Swapping side chains on a nanobody against a cupin

The target is a cupin from Bacillaceae.

Target sequence: MEKRSIKEAMEFNEDRFSKVDVFKTKNGTLFMLNFLPNQQMPAHNHPGYELYLHVTKGSGTFTIDGNDAEVEKNDVVHVAGDEQLSFRNTGENPVSIYVTMSRVKE

Starting nanobody, numbered sequentially along the chain: EVQLQASGGGLVQAGGSLRLSCAASRSLLSFVVAGWYRQAPGKQRELVASITRSGKADYPDSVKGRFAISRDNAENTVYLQMNSLKPEDTAVYYCNTMDKDFDEFWGQGTQVTVSS

Every structure and binding outcome here is a computer prediction, not a measurement.

The binder's Asp103, in CDR3, forms a salt bridge with the target's Lys19. True or false: Asp103Arg would boost predicted affinity? False; it stays about level, and the parent sequence stands. The bridge disappears and the arginine sits near the target's similarly charged Lys24, suggesting that this position matters little.

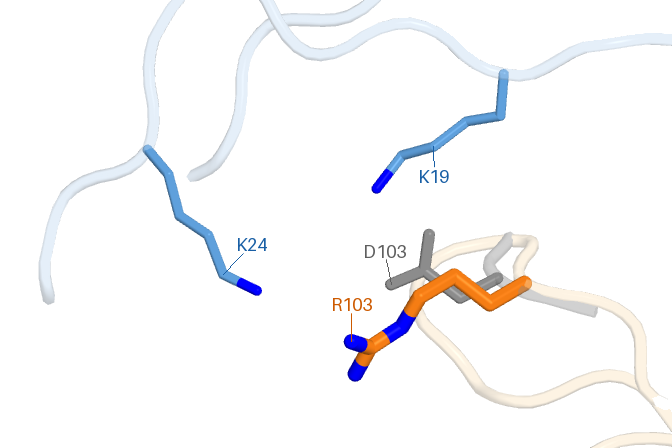
Asp103Arg beside the target's Lys19 and Lys24, with the old side chain gray, the new one orange and target residues blue. Dashes in these pictures mark polar contacts in a single prediction; the description keeps to bonds found in a majority of the models.

Phe102, in CDR3, nestles among the target's Phe31, Leu33, Met41, His44, His46 and Leu51. Does Phe102Leu make a better binder? No, it is predicted to be far worse and is dropped. The design yields no reliable bound structure. Leucine is hydrophobic too, but probably cannot fill this pocket as a broad, flat ring does.

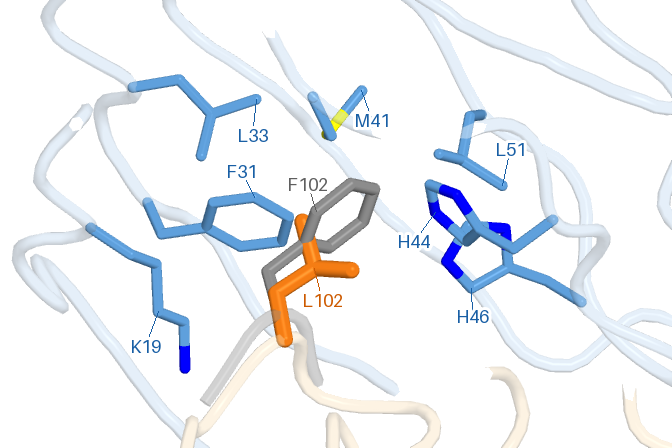
Phe102Leu among the target's Phe31, Leu33, Met41, His44, His46 and Leu51.

Is Asp103Tyr, which removes the acid paired with the target's Lys19, better, worse or the same as the parent sequence? About the same in predicted binding, so aspartate stays. Tyrosine hydrogen-bonds to the target's Asp21 instead, apparently an even trade.

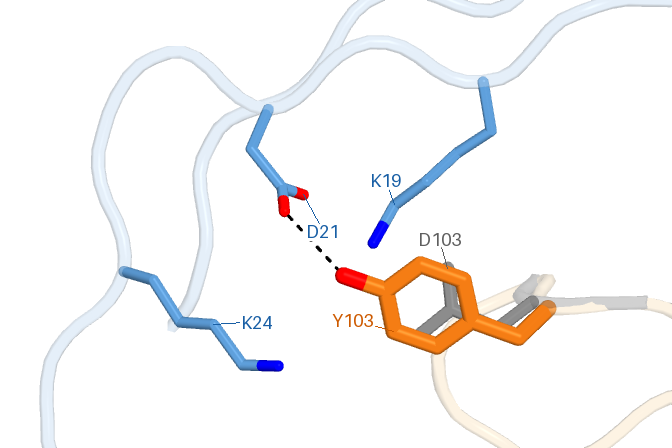
Asp103Tyr near the target's Lys19, Asp21 and Lys24.

Asp101, in CDR3, hydrogen-bonds through its backbone to the target's Lys19. Would Asp101Glu compromise the binder's hold? Unlikely; the modelled hold tightens, and this design becomes the parent sequence. Glutamate keeps that bond and adds one to the target's Tyr49, although the binder's Lys100 loses its backbone bond to the target's His46. The extra reach probably helps.

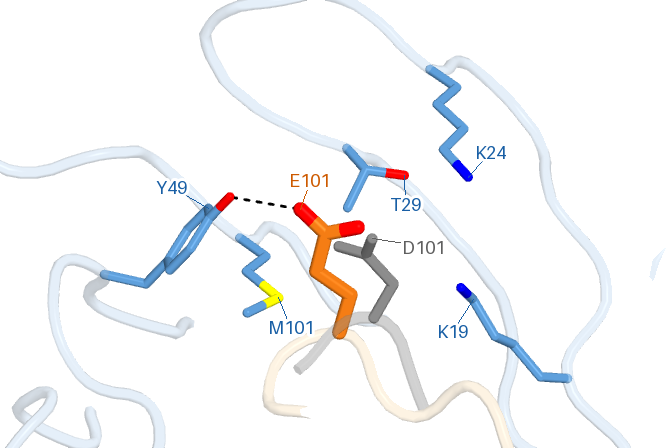
Asp101Glu with the target's Lys19, Tyr49 and Met101.

Is it correct that Phe102His, changing the ring in the target's pocket around Phe31 and Leu33, outperforms the parent sequence? Incorrect; it is predicted to underperform, so phenylalanine remains. Histidine hydrogen-bonds to the target's His44 and His46 but loses touch with Met41 and Leu51. Polar bonds seem a poor substitute for filling the hydrophobic space.

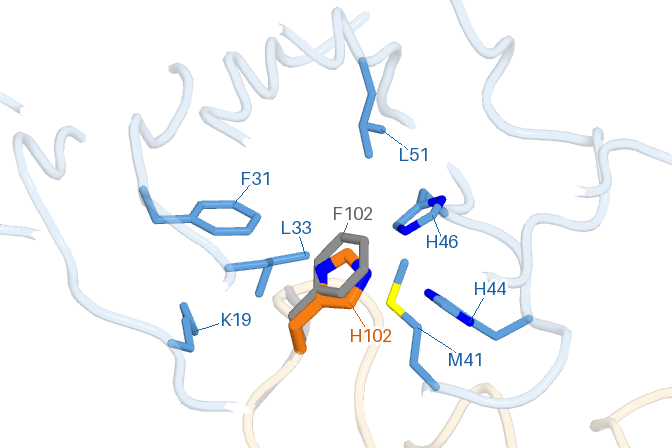
Phe102His among the target's Phe31, Leu33, Met41, His44, His46 and Leu51.

Glu104, in CDR3, lies against the target's Arg16 and Phe17 and forms a salt bridge with the arginine. True or false: Glu104Asp would raise affinity? False; computed affinity hardly moves, and the swap is left behind. The shorter acid keeps the bridge but gives up the packing, while the binder's Tyr37 also lets go of Arg16. Those contacts appear dispensable.

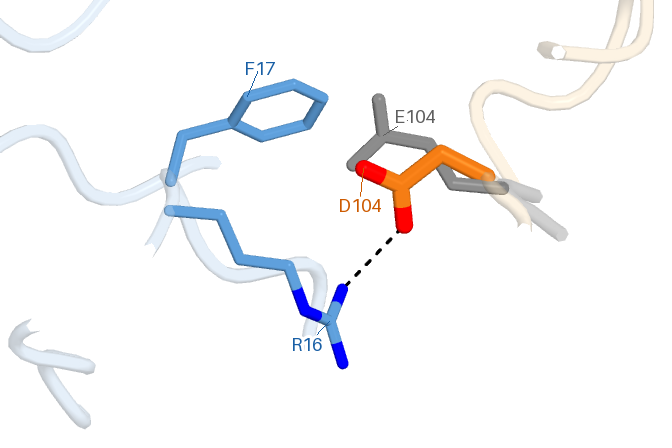
Glu104Asp beside the target's Arg16 and Phe17.

Ser50, in CDR2, rests against the target's Pro42. Does Ser50Val improve the binder? No, predicted binding is far worse, and serine is retained. Valine still touches Pro42, but the binder's framework Gln44 loses a hydrogen bond to the backbone of the target's Pro37. The branched side chain may nudge the binder out of place, though the contacts do not fully explain so large a drop.

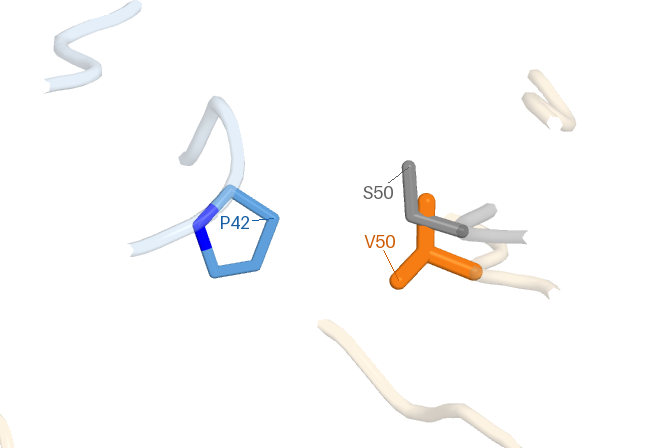
Ser50Val against the target's Pro42.

Val33, in CDR1, touches the target's Pro42 and His44. Is Val33Thr better, worse or the same? Worse, by prediction, so it is set aside. Threonine keeps His44 but loses Pro42, and contacts shift elsewhere, including loss of the bond from the binder's Gln44 to the target's Pro37. The two side chains have similar shapes, so this spot likely prefers a methyl group to a hydroxyl.

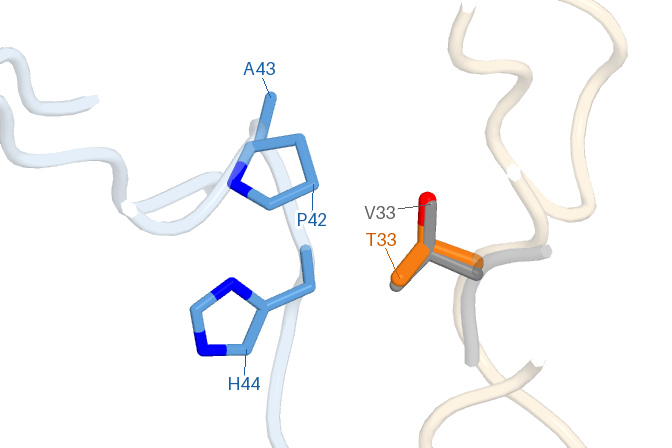
Val33Thr near the target's Pro42, Ala43 and His44.

Lys100, in CDR3, lies along the target's Pro47 and Tyr49. Would Lys100Arg weaken the binder's grip? Unlikely; the grip is predicted to strengthen, and the swap joins the parent sequence. Arginine adds contact with the target's His46 and a hydrogen bond to the Pro47 backbone, despite approaching the target's positive Arg103. A fuller fit against this loop may account for the gain.

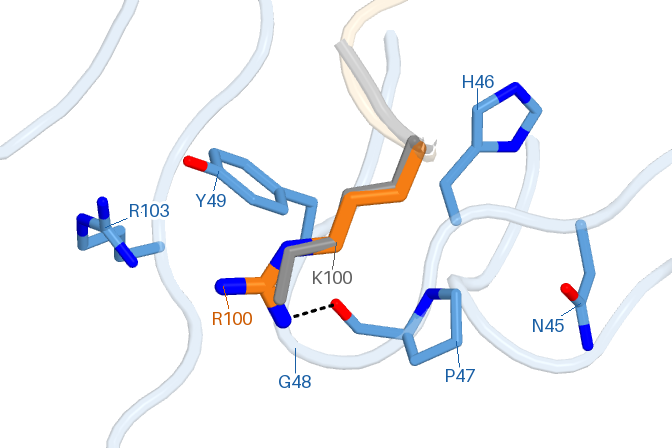
Lys100Arg with the target's His46, Pro47, Tyr49 and Arg103.

Lys56, in CDR2, has no lasting contact with the target. Is it correct that Lys56Arg beats the parent sequence? Incorrect; predicted binding is on par, and lysine stays. Arginine only grazes the target's Gln84, probably too peripheral a contact to matter.

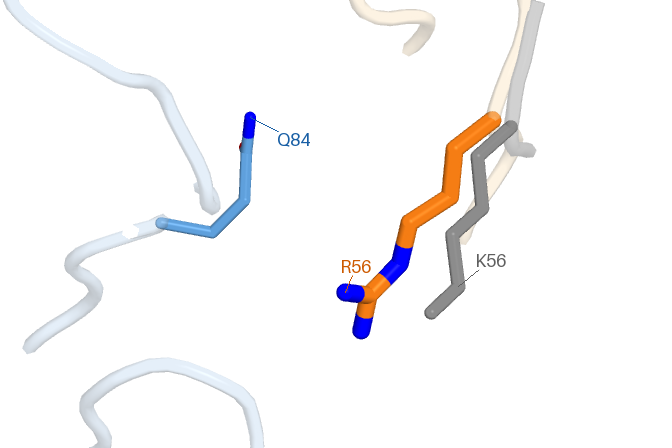
Lys56Arg near the target's Gln84.

True or false: Val33Pro, at the CDR1 contact with the target's Pro42 and His44, would increase affinity? False; predicted affinity falls steeply, and the design is discarded. No dependable binding arrangement emerges. Proline restricts the backbone and removes its amide hydrogen, which may distort this part of the binder.

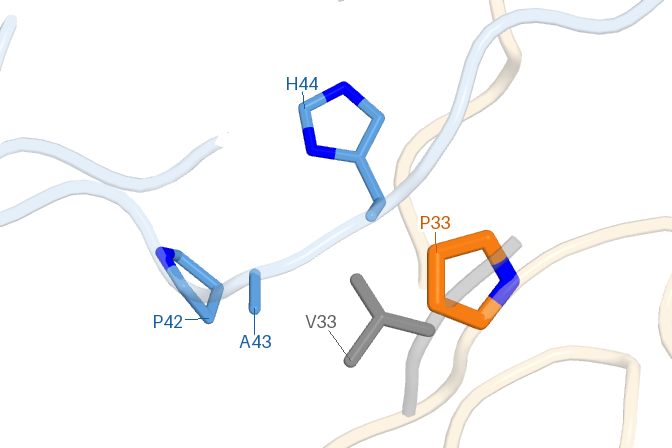
Val33Pro beside the target's Pro42, Ala43 and His44.

Glu104 pairs with the target's Arg16 and touches Phe17. Does Glu104Gln make a better binder? Yes, in the prediction it does, and it enters the parent sequence. Glutamine gives up the salt bridge, stays against Phe17 and hydrogen-bonds to that residue's backbone. Its amide can donate a hydrogen bond, which neither acid normally can, and this may explain the gain. The binder's Arg45 and Leu47 also pick up contacts with the target's Asp15 and Pro42, respectively.

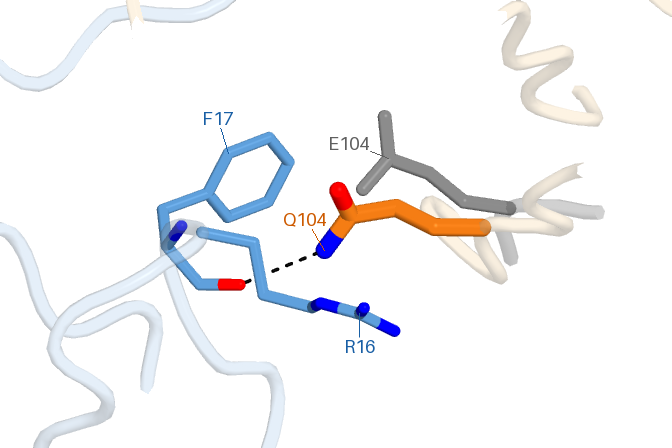
Glu104Gln with the target's Arg16 and Phe17.

Glu101 bonds to the target's Lys19 and Tyr49 and touches Met101. Is Glu101Tyr better, worse or the same as the parent sequence? Much the same in computed binding, so glutamate stays. Tyrosine preserves all these contacts and also leans on Tyr49, suggesting that a negative charge is unnecessary.

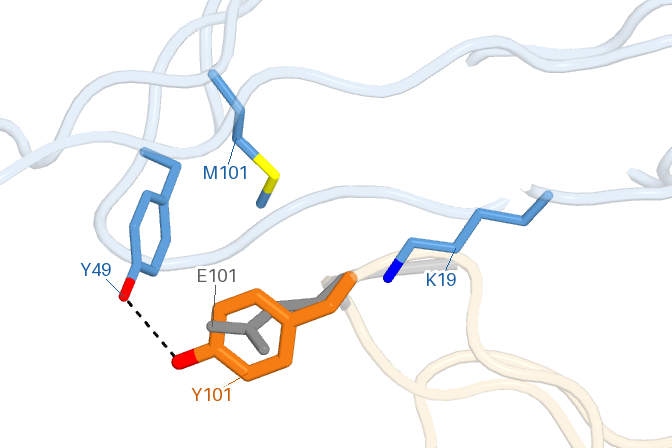
Glu101Tyr with the target's Lys19, Tyr49 and Met101.

Would Glu101Arg, reversing the charge beside the target's Lys19, Tyr49 and Met101, loosen the hold? Unlikely; the modelled hold is about unchanged, and so is the parent sequence. Arginine reproduces the same contacts. Reaching Tyr49 with a hydrogen-bonding group seems to matter more than charge.

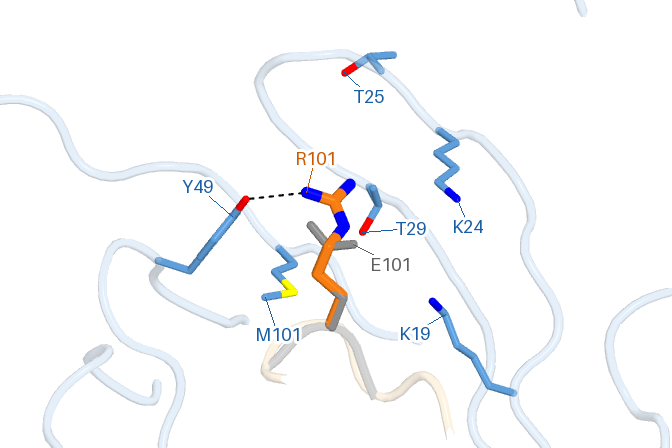
Glu101Arg with the target's Lys19, Tyr49 and Met101.

Arg53, in CDR2, just brushes the target's Pro47. Is it correct that Arg53Gln outperforms the parent sequence? Incorrect; they are predicted to bind about equally, and arginine remains. Glutamine makes no persistent contact, so the original touch probably contributes little.

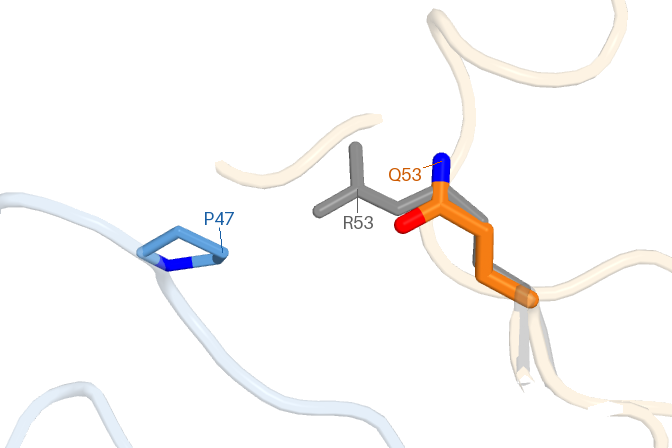
Arg53Gln near the target's Pro47.

True or false: Asp103Ser, shortening the side chain that pairs with the target's Lys19, would boost affinity? False; predicted affinity holds level, and aspartate is kept. Serine only skims Lys19. As with arginine and tyrosine here, losing the salt bridge carries no evident cost.

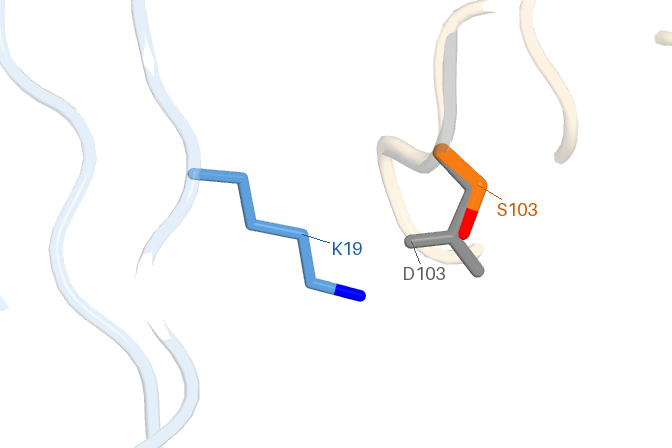
Asp103Ser beside the target's Lys19.

The binder's Arg100 lies against the target's Pro47 and Tyr49, bonds to the Pro47 backbone and sits near the target's Arg103. Does Arg100Met improve the binder? No, its predicted binding is about the same, so arginine stays. Methionine loses both the hydrogen bond and the nearby clash of charges, while touching the target's His46, Pro47, Tyr49 and Met101. Good packing can apparently serve without that bond.

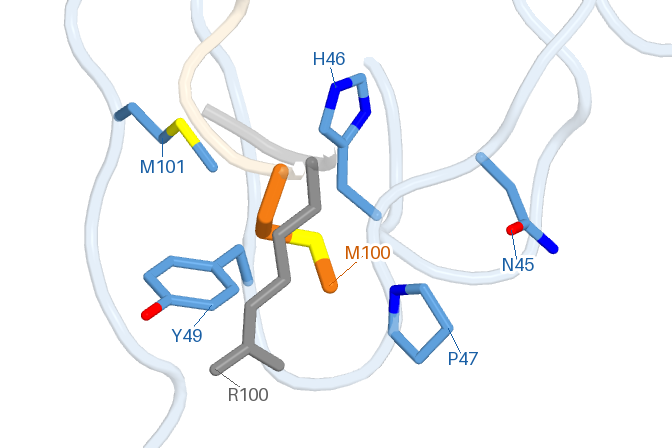
Arg100Met among the target's His46, Pro47, Tyr49 and Met101.

The best design overall carries Lys100Arg/Asp101Glu/Glu104Gln, all in CDR3. It has a confidently modelled interface and is predicted to bind far better than the starting nanobody.

Final sequence: EVQLQASGGGLVQAGGSLRLSCAASRSLLSFVVAGWYRQAPGKQRELVASITRSGKADYPDSVKGRFAISRDNAENTVYLQMNSLKPEDTAVYYCNTMDREFDQFWGQGTQVTVSS

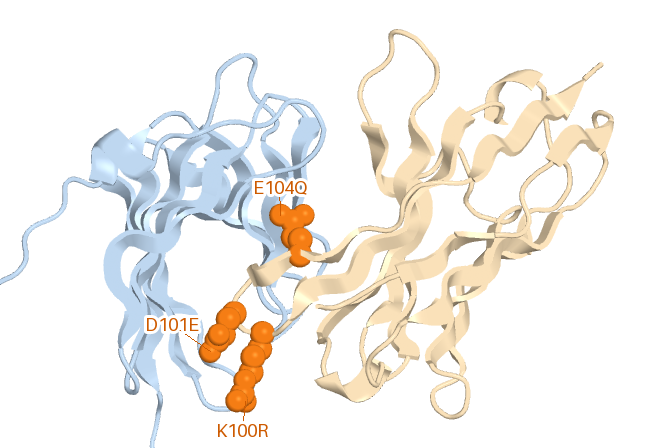
The whole final complex, with the target pale blue, the binder pale orange and the changed side chains as orange spheres.

Against this cupin, the predictions favor phenylalanine at binder position 102, filling the pocket lined by the target's Phe31, Leu33, Met41, His44, His46 and Leu51. They also favor valine at binder position 33 and serine at 50, both against the target's Pro42. The swaps to avoid are leucine or histidine at 102, threonine or proline at 33, and valine at 50.

Around that core, the predictions favor arginine or methionine at binder position 100, lying along the target's Pro47 and Tyr49. Position 101 does best with a side chain long enough to hydrogen-bond to Tyr49, whether glutamate, tyrosine or arginine. At 104, glutamine bonded to the backbone of the target's Phe17 is preferred over an acid. Binder positions 53, 56 and 103 tolerate the swaps tried but gain nothing from them. Overall, predicted binding depends more on close fit and well-placed hydrogen bonds than on salt bridges.